A phenylalanine on a helix, close to an exposed strand edge, is the landmark of this site on UPF0102 protein ENK61_08870 from Pseudomonadota. Its designed partner is a 90-residue minibinder. Every structure and binding effect described here is a computer's prediction, and none has been measured.

Target sequence: MSRLPKNTRQQAERKGRWAENFAVWFLRFQLFTILARRVKTPGGEIDIVARRGDLIVFVEVKMRQQKSAMEDALSSVNKRRIIAAANYFLAANPKLFHKPLRFDVIFLAPRAWPTHLKGAFETP

Starting binder sequence: MKRSKEGDIYIATKVVTADGLTHILEVEMGDDYAEIVYTVYDKNGKEILKSEEEIDTSPPGGIRLDEKSKEKLFNYIADMAEKIFDEMVL

The two are predicted to dock like this:
């Protein structure tokens, strides 16, 4: 019976948490308030929900080996699941319905400053 | 918000029922971490949303906070979490 590859799985989880933690710091540096993190719903997941003034932003964090891979990283974003999860979040928190909403992507790459693509996609 | 201490772990919980949904905020703090969990259940008790945030609360250089300082840190984190929860839910 082979042992599970604990170190490899734990390393992937730590890298994901590090990237998300850095994105949270980056957002707070821009004066966003973090409303929720790692939001799980039946329709999908949201990495970060943030607020700045009246603006509510649903943020996906993407990690890439190089900054030049940003187009490929953006194409891999599962917009339908993020939008579905956002709808669950808004249904649970109806006071947010009338606030402006935006969907952002934060790209992280080694030895590069984060790229914050504001309004990366919209609901249909 | 109800606050308690179980052994060395500080715990705070707030529950709000609105529009058939039950919103639960849970804050837990140990020696080197804090965790904020926000959960929403529908009227049948089914979990429809869960959010988790972990905070590293380790003092620099391996310094240990005394109990009074830990309590102040916990109350700060719990107050902040409650303010955000109230803004979203109430």
């Amino acid at each position: 019976m082979s042992r599970l590859p604990k170190n490899t799985r734990q390393q992937a989880e730590r890298k994901g948490r590090w990237a998300e933690n850095f994105a949270v710091w980056f957002l707070r540096f821009q004066l966003f308030t973090i409303l929720a993190r790692r939001v799980k719903t039946p329709g999908g997941e949201i990495d970060i929900v943030a607020r700045r003034g009246d603006l509510i932003v649903f943020v996906e964090v993407k990690m890439r080996q190089q900054k030049s891979a940003m187009e490929d990283a953006l194409s891999s974003v599962n917009k339908r699941r993020i939008i579905a999860a956002a709808n669950y979040f808004l249904a649970a928190n109806p006071k947010l319905f009338h606030k402006p909403l935006r969907f952002d992507v934060i790209f992280l790459a080694p030895r590069a400053w984060p790229t914050h693509l504001k309004g990366a996609f919209e609901t249909p | 918000m109800k606050r308690s201490k179980e052994g060395d772990i500080y715990i705070a919980t707030k529950v709000v029922t609105a529009d058939g949904l039950t919103h639960i905020l849970e804050v837990e703090m140990g020696d080197d971490y804090a965790e904020i969990v926000y959960t929403v259940y529908d009227k049948n008790g089914k979990e429809i949303l869960k959010s988790e945030e972990e905070i590293d609360t380790s003092p620099p250089g391996g310094i240990r906070l005394d109990e009074k300082s830990k309590e102040k840190l916990f109350n700060y984190i719990a107050d902040m979490a409650e303010k955000i929860f109230d803004e979203m839910v109430l």

At the start, the binder's fifth strand pairs with the target's strand through backbone hydrogen bonds to Arg37 and Lys40. The binder's Leu49 and Met88 both touch the landmark, target Phe89. Each candidate makes one or more replacements in the best design so far and is compared with it.

Q: Does Lys50Pro + Glu53Arg render the binder less effective at binding the target?

A: Yes, far less effective, by prediction. Binder Lys50 makes a backbone hydrogen bond with target Lys40, and binder Glu53 rests against target Arg37; the candidate has no reliable docked position. Proline lacks the backbone NH used in strand pairing, and a new arginine could repel Arg37, so either may be responsible. The starting design stays.

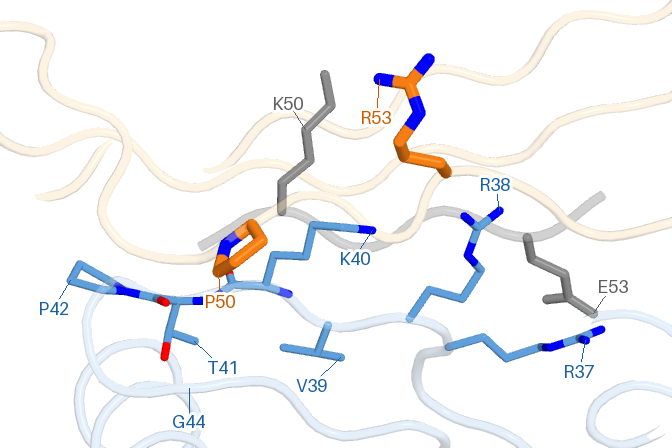
Lys50Pro + Glu53Arg laid onto the earlier pose near target Arg37 and Lys40, with old side chains gray, new ones orange and target residues blue. In every panel, a dashed line is a polar contact in that particular model; the discussion ignores those that don't recur across predictions.

Q: Should I expect Lys50Arg + Met88Leu to boost binding?

A: Yes, a boost is predicted. Arg50 keeps the backbone bond to target Lys40. On the binder's helix, Leu88 retains methionine's contacts with target Leu35 and Phe89 and adds Asn93. Binder Ile48 also meets target Tyr88, and binder Glu87's backbone bonds to target Lys95. Leucine may fit this greasy patch more snugly, though neither replacement is tested alone. Both are carried forward.

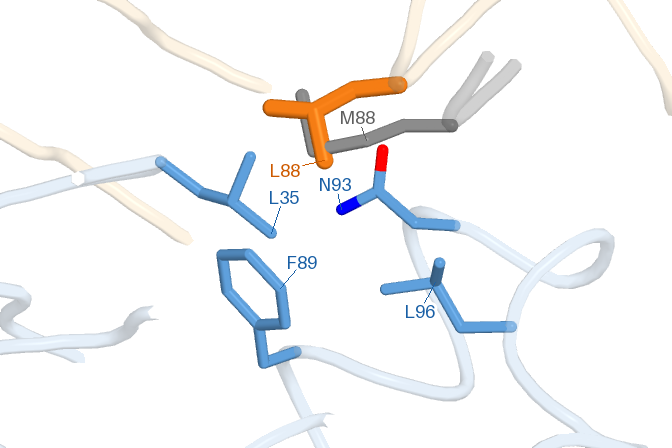
Met88Leu beside target Leu35, Phe89, Asn93 and Leu96.

Q: What would you expect Ser51Ala to do to the strength of binding, if anything?

A: Probably strengthen it, the model says. On the pairing strand, Ser51 hydrogen-bonds to the backbone of target Arg37. Alanine gives up that bond and sits against target Val39, while binder Leu49 regains a starting contact with target Thr41. A small nonpolar group seems to suit this spot better than a hydroxyl. Ala51 is kept.

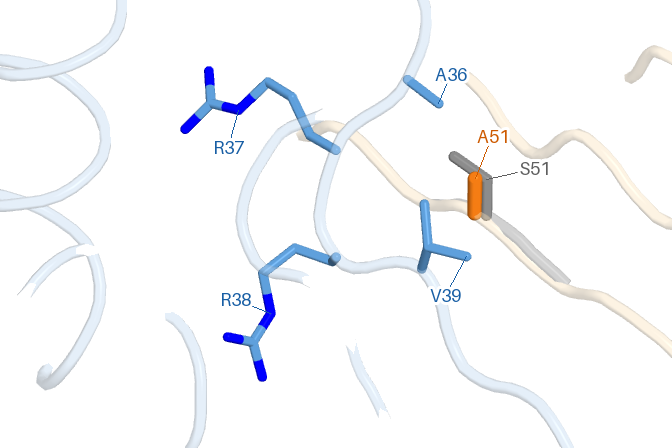
Ser51Ala with target residues Ala36 to Val39.

Q: Does Tyr38Lys + Arg50Lys + Leu88Met make the binder less effective?

A: Yes, it is predicted to bind much less well. On the binder's fourth strand, position 38 trades a hydrogen bond with target Asn93 for one with the backbone of target Leu35. Lys50 preserves the strand pairing, but Met88 holds only Leu35, losing Phe89 and Asn93, and binder Ile48 leaves target Tyr88. The grip around the target's helix appears to loosen, though the blame cannot be divided. Nothing is kept.

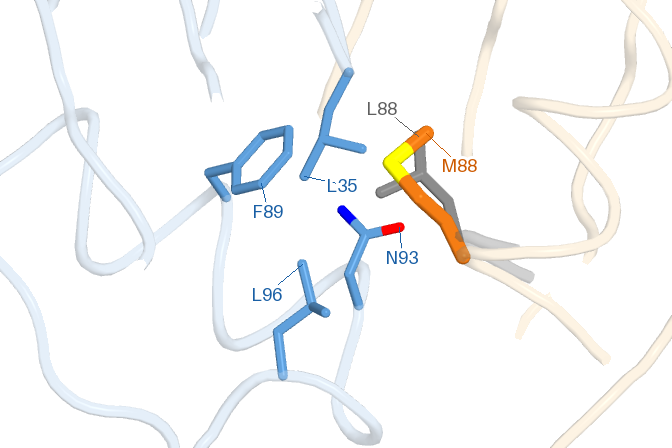
Leu88Met near target Leu35, Phe89 and Asn93.

Q: Is Glu28Asp likely to boost binding?

A: No, expect a steep decline. Glu28, on the binder's third strand, has no lasting contact with the target, yet with aspartate the model finds no dependable pose. The contacts do not explain this. Aspartate is less suited to strands than glutamate, so an effect on the binder's own fold is conceivable. Glu28 stays.

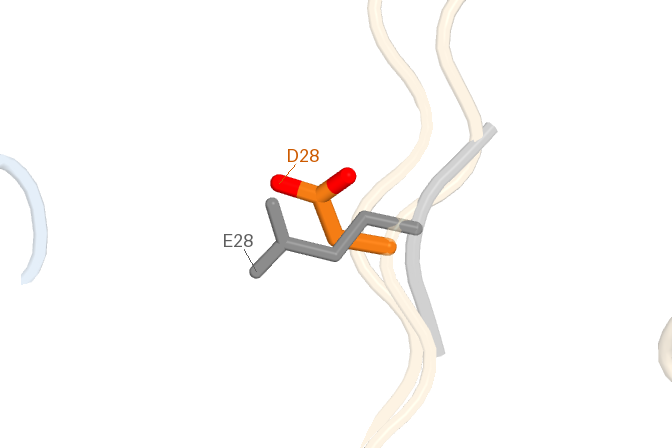
Glu28Asp laid onto the earlier pose, with no target residue close enough to draw.

Q: What effect, if any, would you expect from Leu49Arg?

A: Predicted binding probably weakens a great deal. Leu49 lies on the pairing strand against target Val39, Thr41 and Phe89, and with arginine there the binder has no convincing placement. A long, charged side chain presumably cannot settle into this largely nonpolar spot. Leucine is retained.

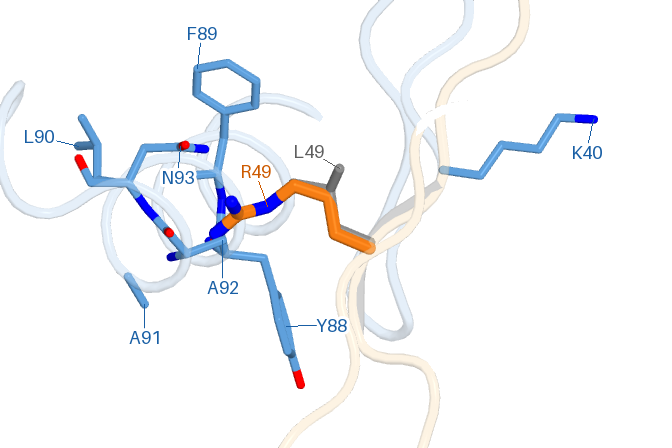
Leu49Arg laid onto the earlier pose near target Lys40, Tyr88, Phe89 and Ala92.

Q: Does Tyr38Leu + Ala51Leu + Glu87Trp leave the binder less effective?

A: Yes, far less in the prediction, which yields no trustworthy complex. Leu38 cannot make tyrosine's hydrogen bond to target Asn93, Leu51 may be too bulky beside target Val39, and Trp87 cannot form glutamate's salt bridge with target Arg51. Any of these could matter, and all are dropped.

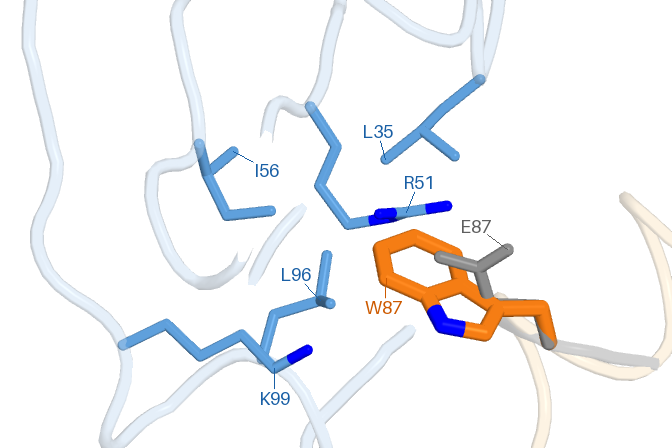
Glu87Trp laid onto the earlier pose near target Leu35, Arg51 and Leu96.

Q: Should I expect a boost from Glu52Leu?

A: No, expect essentially no change. Position 52 bonds to target Arg37 backbone to backbone, which leucine does as well as glutamate, and that probably explains the tolerance. Elsewhere, binder Glu35 gains a salt bridge with target Arg3 while binder Leu49 loses target Thr41. Glu52 remains for now.

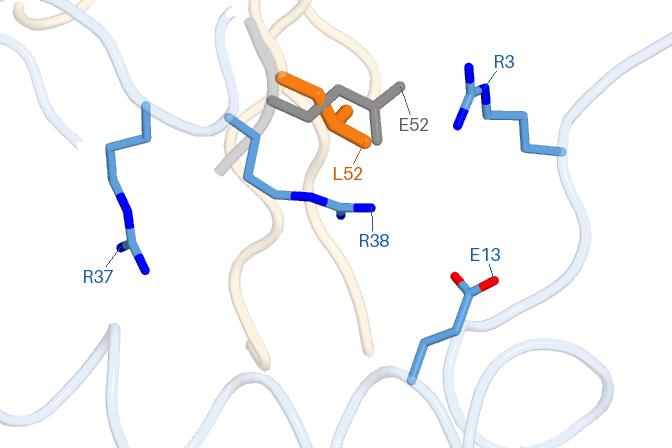
Glu52Leu near target Arg3, Glu13, Arg37 and Arg38.

Q: How would you expect Arg50Leu + Leu88Ile + Leu90Glu to affect binding, if at all?

A: The prediction is a large weakening. Leu50 maintains the backbone bond with target Lys40. Ile88 keeps target Leu35 and Asn93 but exchanges Phe89 for Leu96. At the binder's tail, Glu90 only grazes target Lys95, where leucine made a backbone hydrogen bond. A new bond from binder His23 to target Ala92's backbone evidently does not compensate. The lost contacts may be the cost, but no single replacement is isolated, and none is kept.

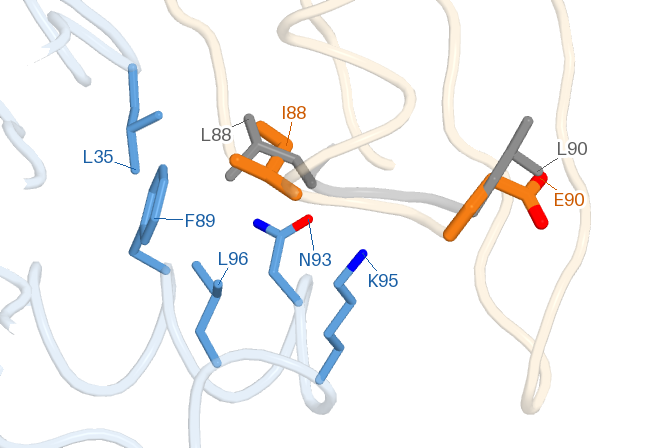
Leu88Ile + Leu90Glu near target Leu35, Phe89, Lys95 and Leu96.

Q: Does Leu21Phe + Ile48Phe + Glu52Asp render the binder less effective?

A: No, more effective, as modelled. On the third strand, Phe21 adds target Ala91 to leucine's contact with Ala92. On the fifth, Phe48 extends from target Tyr88 to both alanines. Asp52 keeps the backbone bond to target Arg37 and gains a salt bridge with target Lys40. Binder His23 also touches Ala92, although binder Leu49 loses target Val39 and Thr41.

Alanines leave a helix surface open, which broad rings could cover well. The credit belongs to the set, and all three go forward.

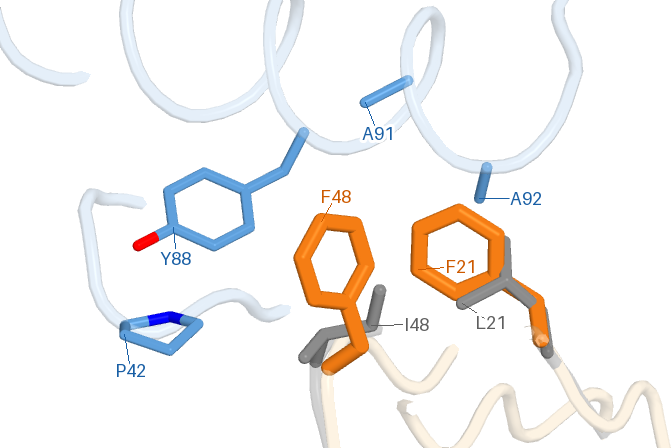
Leu21Phe + Ile48Phe beside target Tyr88, Ala91 and Ala92.

Q: Would Leu88Arg be expected to boost binding?

A: No, expect a decline. Arginine hydrogen-bonds to target Asn93 and the backbone of target Leu35, but gives up leucine's nonpolar packing against Leu35 and Phe89. This lone replacement suggests that packing is worth more here than added polar bonds. Leu88 stays.

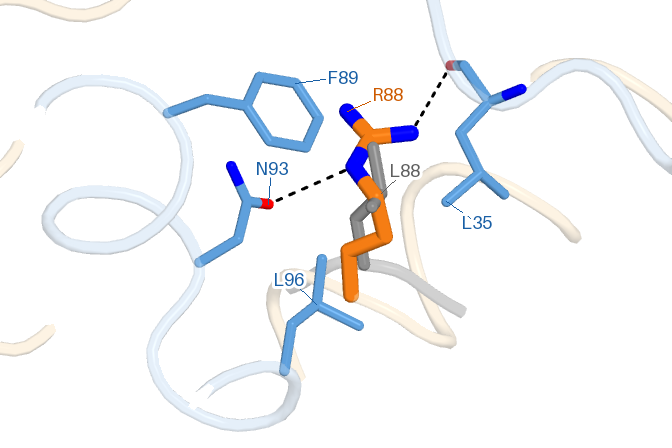
Leu88Arg among target Leu35, Phe89, Asn93 and Leu96.

Q: What would you expect Glu35Phe + Ile84Tyr to do to binding strength?

A: Probably weaken it, according to the model. Binder position 35, on the fourth strand, moves from target Met1 to Leu4 and Lys6. On the binder's helix, Tyr84 touches target Thr33 in place of isoleucine's partner, Leu35. Binder Leu88 loses Leu35 too, though binder Glu87 gains a backbone bond to target Lys95. Uncovering Leu35 is a plausible cause, but the two replacements are not separated. Both are discarded.

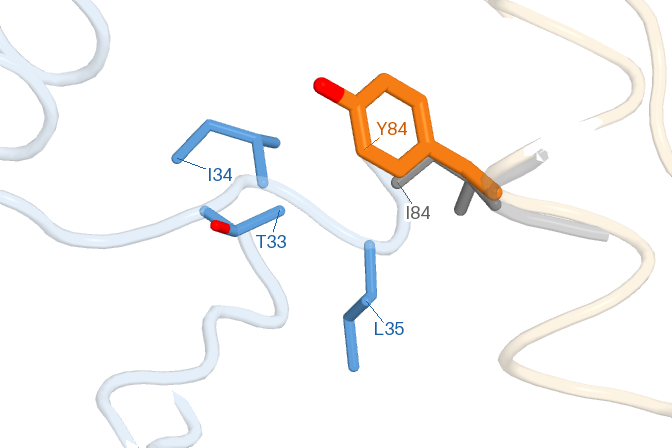
Ile84Tyr alongside target Thr33, Ile34 and Leu35.

Q: Does Leu49Gln + Leu88Lys make the binder less effective at binding?

A: Yes, it is predicted to be much less effective, with no well-defined docking. Both leucines touch target Phe89, and Leu88 also meets target Leu35 and Asn93. Polar side chains seem ill suited to that surface, in keeping with the arginine results at each position. The leucines remain.

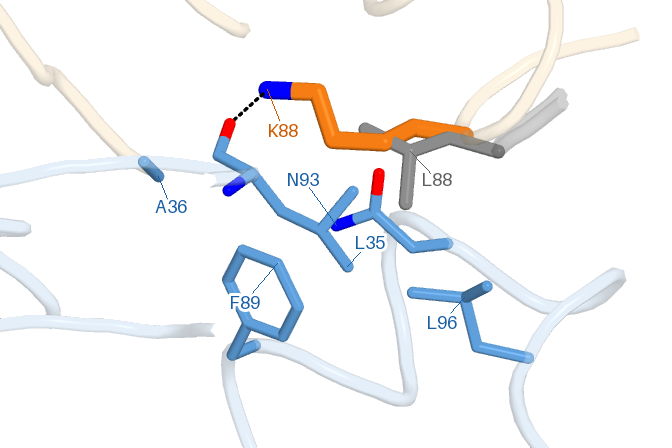
Leu88Lys laid onto the earlier pose near target Leu35, Phe89 and Asn93.

Q: Should I expect Phe21Tyr to improve binding?

A: No, expect about the same. Tyrosine covers target Ala91 and Ala92 as phenylalanine does, so the shared ring seems sufficient. Binder Asp52 loses its salt bridge with target Lys40 at no evident cost. Phe21 is retained.

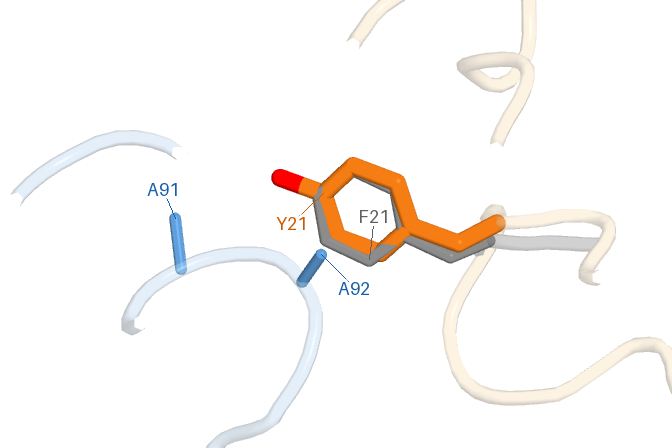
Phe21Tyr beside target Ala91 and Ala92.

Q: What, if anything, would you expect Phe48His to do to binding?

A: Probably nothing, by the computed result. Histidine stays against target Tyr88 and adds a hydrogen bond to its backbone, perhaps offsetting the lost contact with target Ala91 and Ala92. The backbone bond to target Lys95 passes from binder Leu90 to Glu87. Phe48 stays.

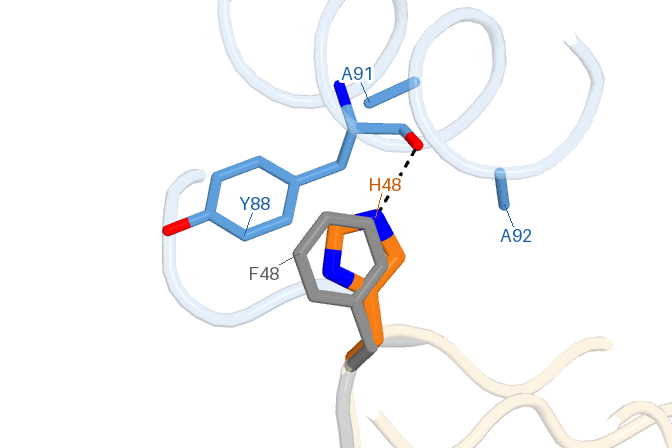
Phe48His near target Tyr88, Ala91 and Ala92.

Q: Does Phe21Tyr + Glu35Ile render the binder less effective?

A: No; it is predicted to be about equally effective. Tyr21 again covers target Ala91 and Ala92, while Ile35 gives up glutamate's contact with target Met1 and finds no regular partner. Binder Asp52 loses its salt bridge, and binder Glu87 gains a backbone bond to target Lys95. Since Phe21Tyr alone is neutral, the Met1 contact looks dispensable. Neither replacement is adopted.

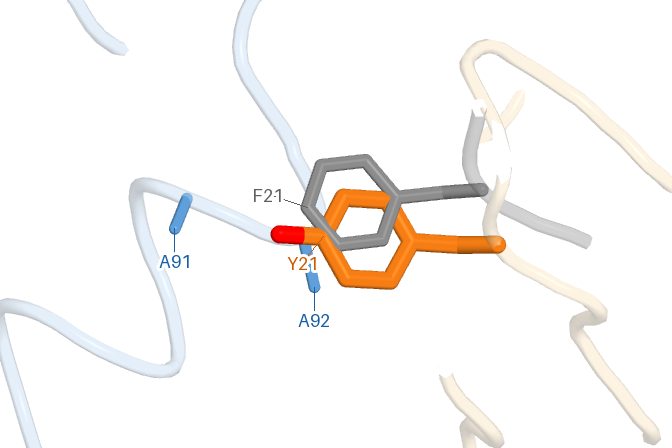
Phe21Tyr with target Ala91 and Ala92.

The best design overall carries Leu21Phe + Ile48Phe + Lys50Arg + Ser51Ala + Glu52Asp + Met88Leu. It has a confidently modelled interface and is predicted to bind far better than the starting design.

Final binder sequence: MKRSKEGDIYIATKVVTADGFTHILEVEMGDDYAEIVYTVYDKNGKEFLRADEEIDTSPPGGIRLDEKSKEKLFNYIADMAEKIFDELVL

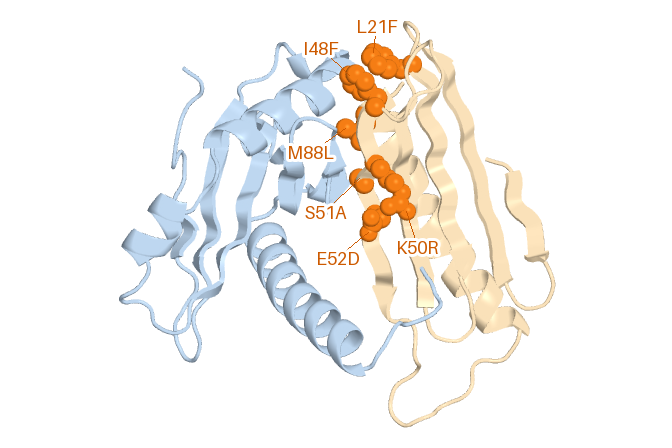
The whole final complex, target pale blue and binder pale orange, with side chains that differ from the start as orange spheres.

For this target, the predictions favor a paired strand flanked by nonpolar packing. Binder positions 50 and 52 supply backbone bonds to target Lys40 and Arg37, with some freedom of side chain at 52. Between them, alanine suits target Val39. Leucines at binder 49 and 88 cover target Phe89, and Leu88 shares target Leu35 with binder Ile84. Rings at binder 21 and 48 suit the helix face of target Tyr88, Ala91 and Ala92, with tyrosine tolerated at 21 and histidine at 48.

The favored design also keeps polar contacts: binder Tyr38 with target Asn93, the backbone of binder Leu90 with target Lys95, and salt bridges from binder Glu53, Glu54 and Glu87 to target Arg37, Arg17 and Arg51, respectively. None of these is tested alone.

The predictions argue against arginine at binder 49 or 88 and aspartate at 28. Less certainly, because they come only in combinations, they discourage other polar residues at 49 and 88, proline in the pairing strand, bulk at 51 or 84, and the loss of Tyr38.